Engineer: A binder for this site must cover exposed hydrophobic side chains while accommodating the charged ones around them. The target is an integrase SAM-like N-terminal domain-containing protein from an unclassified Mycobacterium, and the binder is a 64-residue helical miniprotein.

Target: MASIHAQKNRTGNTYRLLWRQDGRQRSLTFANLPATERFKIPLEEHGPDEALRIIELGEIGCHVPTVTEWLYTHIENLAGVKPATLARYRTYVARDIDPAFGSLPVSAVTENTIAKWVKRLGGSGKTIANKHGFLSGALFSP

Starting binder: PSEQELDRIVFRIYVLVAVINQLLQELKESDSPAEKAKLTRDIRRFSKKLESAIDEAIEVIKNQ

Analyst: All structures and outcomes here are computed predictions, untested by experiment. Each variant is compared with the parent, the best design so far.

Engineer: In the binder's first helix, take R to K at position 8 and E to M at position 26. The originals only graze target R38 and R26, respectively. Is predicted binding preserved?

Analyst: No, it's reduced, with no reliable pose. Such marginal contacts don't explain the drop, and neither swap can be singled out.

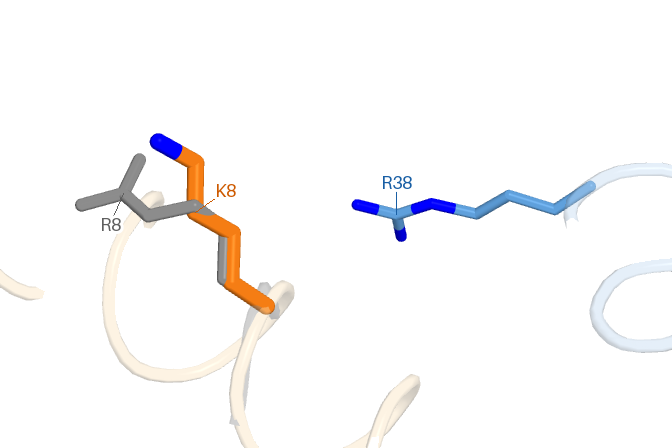
R to K at position 8, overlaid on the parent's pose near target R38, with the old side chain gray, the new orange and the target blue. Here and below, any dashes link polar atoms that lie close in one sampled model; some don't hold up in repeat predictions, and the text doesn't count them.

Engineer: Binder V15 rests against target F39 and I55. Does V to E at position 15 make a better or worse binder?

Analyst: A predicted worse binder, without a dependable pose. Burying a carboxylate against hydrophobic side chains probably costs hydration that nothing repays.

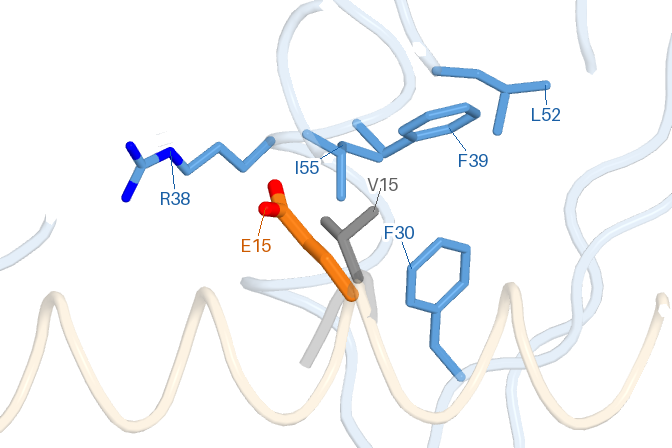
V to E at position 15, with target F30, F39 and I55.

Engineer: Binder F11 packs against target A35, R38, F39 and I55. What's the predicted effect of F to R at position 11?

Analyst: Negative. The model cannot place the binder confidently. Arginine likely gives up the ring's packing while bringing positive charge near target R38.

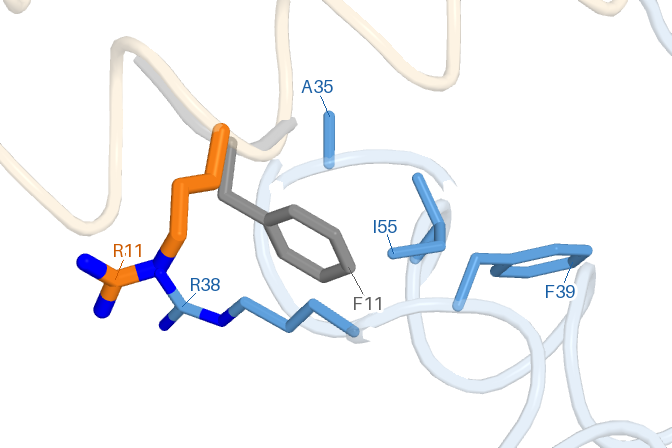
F to R at position 11, overlaid on the parent's pose by target A35, R38, F39 and I55.

Engineer: Binder A18 sits against target strand residues L28 and F30. How does A to M at position 18 compare with the parent?

Analyst: Its predicted affinity falls short, and its pose is uncertain. The helix may lie too close to the strand for a longer side chain.

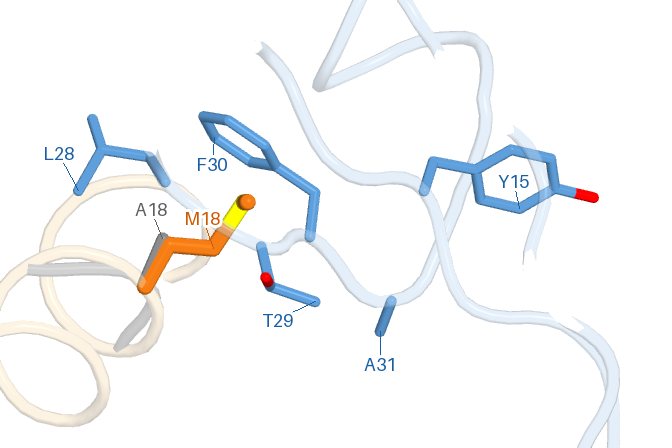
A to M at position 18, overlaid on the parent's pose by target L28 and F30.

Engineer: On the second helix, binder K49 lies against target E56 and E59. Does K to D at position 49 disrupt association?

Analyst: Yes, in the prediction, which settles on no clear pose. Aspartate is plausibly repelled by those glutamates.

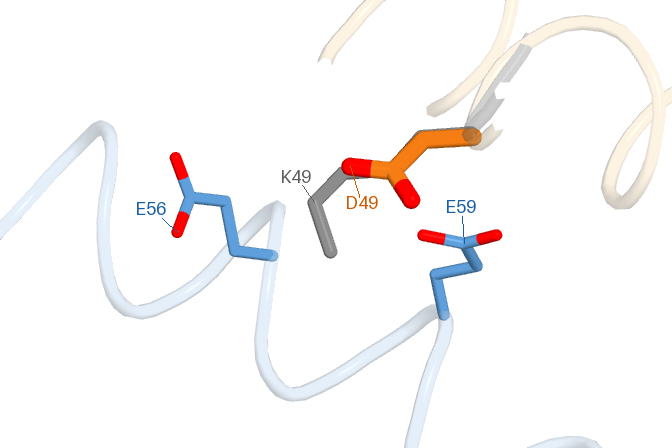
K to D at position 49, overlaid on the parent's pose by target E56 and E59.

Engineer: Take D to M at position 7 with K to E at position 49. Binder D7 forms a salt bridge with target R38, and K49 meets those same glutamates. Describe the change in predicted affinity.

Analyst: It falls, again without a trustworthy pose. Losing the bridge or adding acid beside acid could each be responsible.

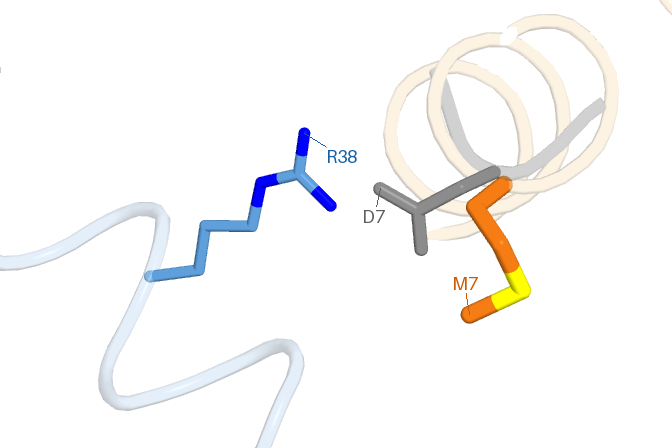
D to M at position 7, overlaid on the parent's pose by target R38.

Engineer: Binder R8 just brushes target R38. Is predicted binding preserved with R to Y at position 8?

Analyst: Preserved and greatly improved, so this becomes the parent. Y8 packs against target C62 and H63, and binder V15 gains contact with target F30. The ring may supply packing that arginine lacked, while removing a positive charge near target R38.

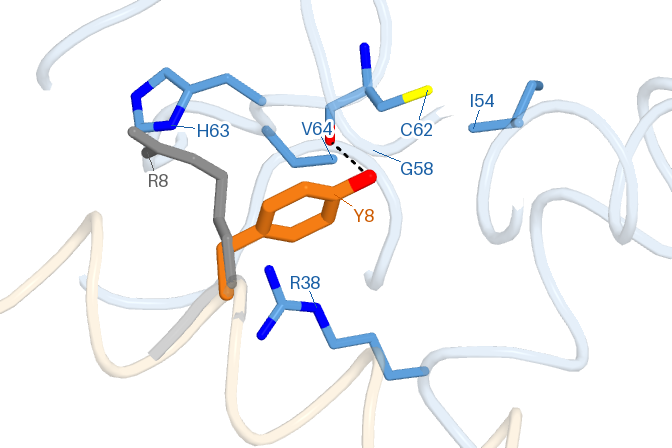
R to Y at position 8, with the old binder overlaid on the new pose by target R38, C62 and H63.

Engineer: Binder F11 still touches target A35, R38, F39 and I55. Better or worse with F to Y at position 11?

Analyst: Predicted better, and the swap is carried forward. Y11 keeps the same neighbors, while binder Q22 packs against target L28 and binder K49 leaves target E56. The hydroxyl may suit the patch's polar edge, though the contacts show no clear cause.

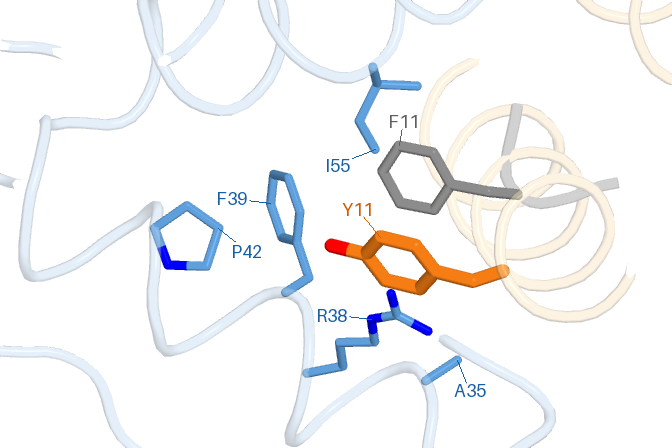
F to Y at position 11, with target A35, R38, F39 and I55.

Engineer: Take Y to W at position 11, in that same patch, and L to A at position 16, where leucine touches target I55. The predicted effect?

Analyst: Negative, strongly. W11 keeps its neighbors and hydrogen-bonds to the backbone of target A35, but A16 loses steady contact and the pose shifts. Extra bulk, lost leucine packing or both could be responsible.

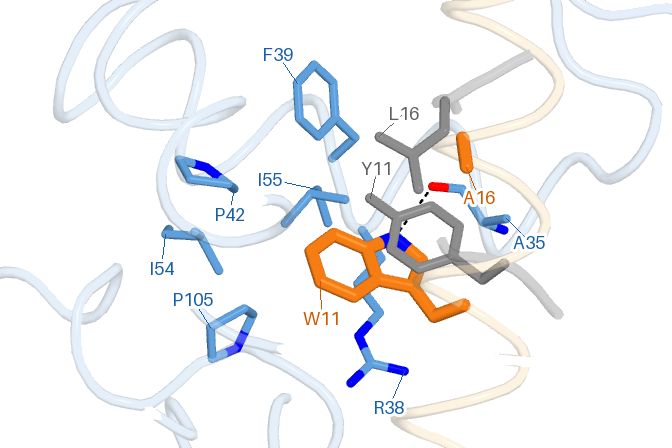
Y to W at position 11 and L to A at position 16, with target A35, F39 and I55.

Engineer: Binder R45 forms a salt bridge with target E56, and binder F46 packs against it. How does R to Y at position 45 plus F to M at position 46 compare with the parent?

Analyst: Its predicted affinity falls far short. The binder moves, with Y45 only skimming target L57, G58 and E59, and M46 skimming L57 and I60. Binder R12 also leaves target G58, and binder L16 leaves target I55. The original pair probably helps position the binder, though their roles aren't separated.

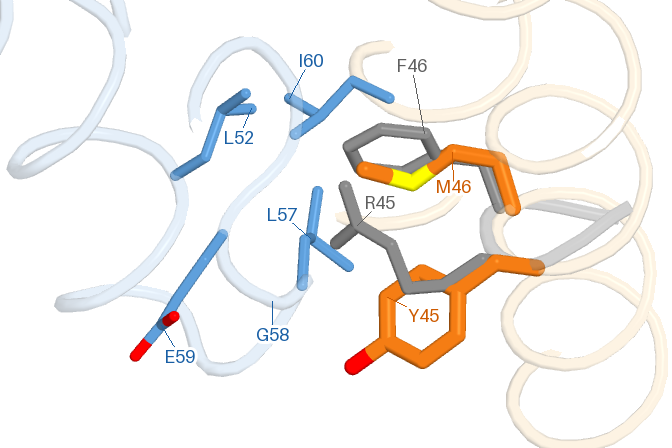
R to Y at position 45 and F to M at position 46, with the old binder overlaid on the new pose by target L57 through I60.

Engineer: Does Y to E at position 11, replacing the ring against target A35, R38, F39 and I55, disrupt association?

Analyst: Yes, predicted association is severely disrupted, leaving no credible pose. Although glutamate could pair with target R38, this patch apparently favors a ring over either charge.

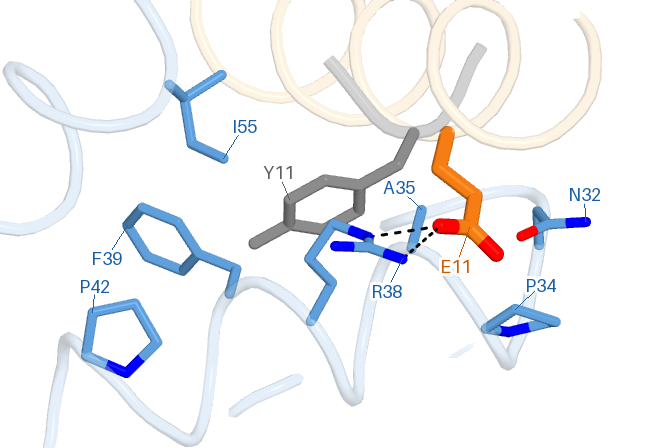
Y to E at position 11, with target A35, R38, F39 and I55.

Engineer: Binder A18 touches target L28 and F30. Describe the change in predicted affinity from A to L at position 18.

Analyst: It falls steeply. L18 keeps only target F30. Binder Y11, R12 and Y14 lose target A35, I55 and N32, respectively, though new backbone hydrogen bonds appear. As with methionine, bulk here seems to spoil the helix's fit.

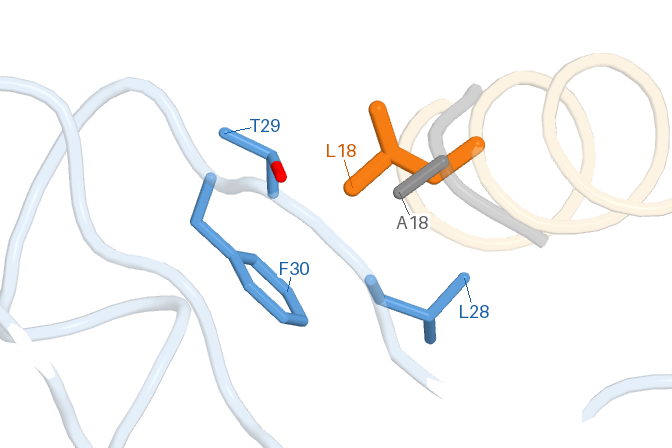
A to L at position 18, with target L28, T29 and F30.

Engineer: Binder V19 contacts target L28. Is predicted binding preserved with V to Y at position 19?

Analyst: No, it's much reduced. Y19 hydrogen-bonds to target Q21 and R26 and packs against R26 and L52, but the pose shifts and binder Y11 loses target A35 and F39. The large ring likely gains its contacts by displacing more valuable ones.

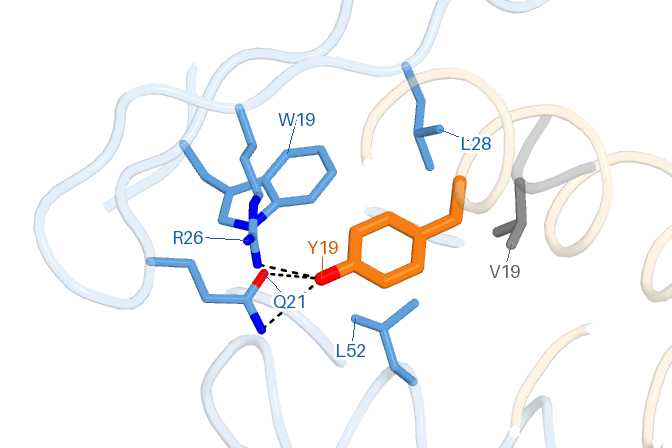
V to Y at position 19, with target Q21, R26, L28 and L52.

Engineer: The binder's own E56 packs against target I60 and hydrogen-bonds to its backbone. Better or worse with E to S at position 56?

Analyst: Neither; predicted binding stays comparable, and the parent stands. S56 makes no lasting contact, while binder K49 regains target E56. The contact with I60 looks dispensable.

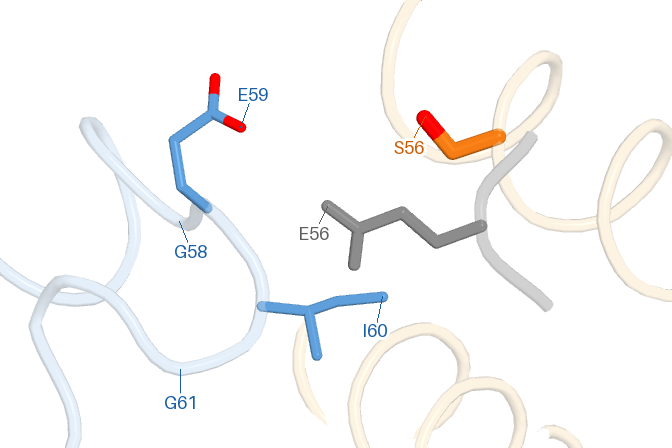
E to S at binder position 56, with target E59 and I60.

Engineer: Binder Y14 lies against target N32 and A35, and binder K49 now forms a salt bridge with target E59. What's the predicted effect of Y to D at position 14 with K to V at position 49?

Analyst: Positive, and both swaps enter the parent. D14 hydrogen-bonds to target N32 and keeps A35. V49 packs against target E56, while binder F46 loosens from it. Aspartate may suit the polar loop, and valine avoids the repulsion suspected for acids at 49, but neither earns the credit alone.

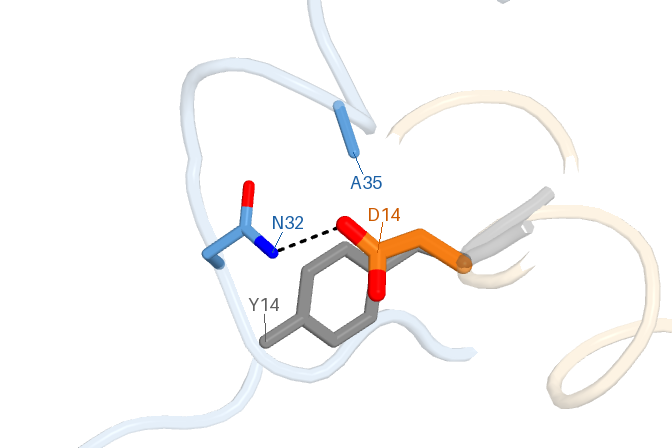
Y to D at position 14, with target N32 and A35.

Engineer: Binder F46 now scarcely reaches target E56. How does F to Y at position 46 compare with the parent?

Analyst: Its predicted affinity matches closely, so the parent stays. Y46 packs against target E56 and hydrogen-bonds to it, perhaps merely replacing a bond to water.

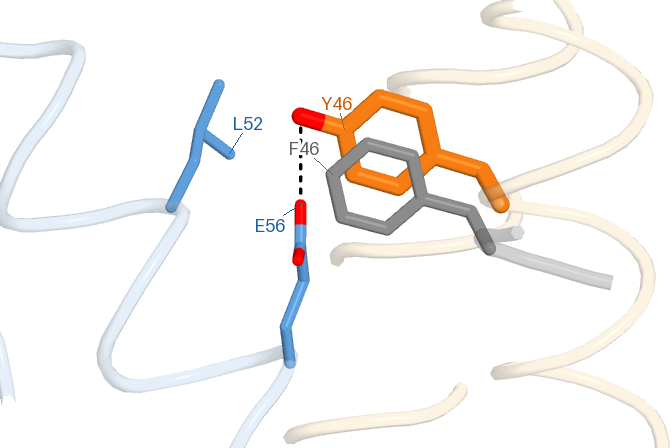
F to Y at position 46, with target L52 and E56.

Engineer: Binder K48 has no stable target contact. Does K to R at position 48 disrupt association?

Analyst: No, predicted association is essentially unaffected, and the swap isn't kept. R48 also stays clear of the target, presumably explaining why little changes.

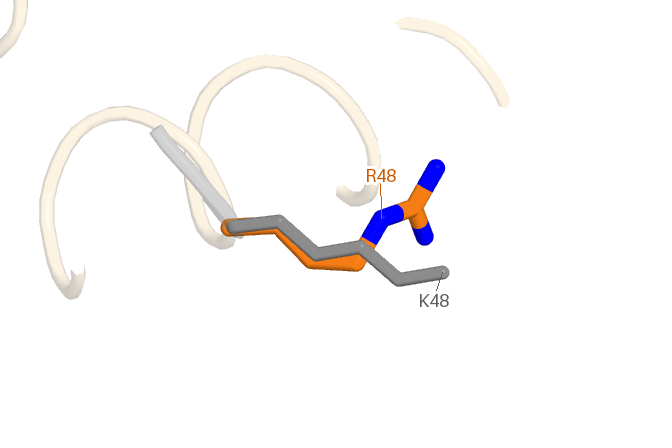
K to R at position 48, with no target residue close enough to draw.

Engineer: Which design is best overall?

Analyst: The one with Y8, Y11, D14 and V49. It is predicted to bind far better than the start, with a confidently modelled interface.

Final binder: PSEQELDYIVYRIDVLVAVINQLLQELKESDSPAEKAKLTRDIRRFSKVLESAIDEAIEVIKNQ

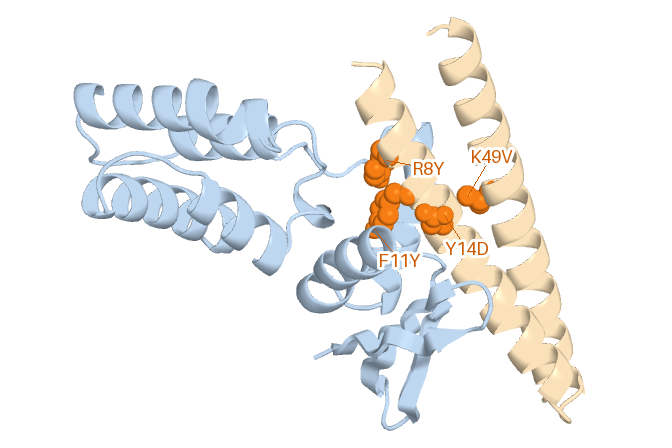
The final complex, with the target pale blue, the binder pale orange and side chains changed from the start as orange spheres.

Engineer: What does this target want from a binder?

Analyst: The predictions favor a first helix with a largely hydrophobic face. That means an aromatic ring at 11, preferably tyrosine, against target A35, R38, F39 and I55, with V15 and L16 also covering target I55. Small A18 and compact V19 fit against the strand at target L28. Tyrosine at 8 gives the largest predicted gain, although its packing on target C62 and H63 isn't evident in the final model.

Around that core, the favored design has binder R12 against target I55 and G58, D14 bonding to target N32, and salt bridges from binder E26 to target R26 and binder R45 to target E56. Uncharged V49 is favored in combination with D14, while binder positions 46, 48 and 56 tolerate the single swaps tried.

The predictions disfavor charge at 11, acid at 15 or 49, and bulk at 18 or 19. New hydrogen bonds don't appear to compensate for disturbing the hydrophobic fit.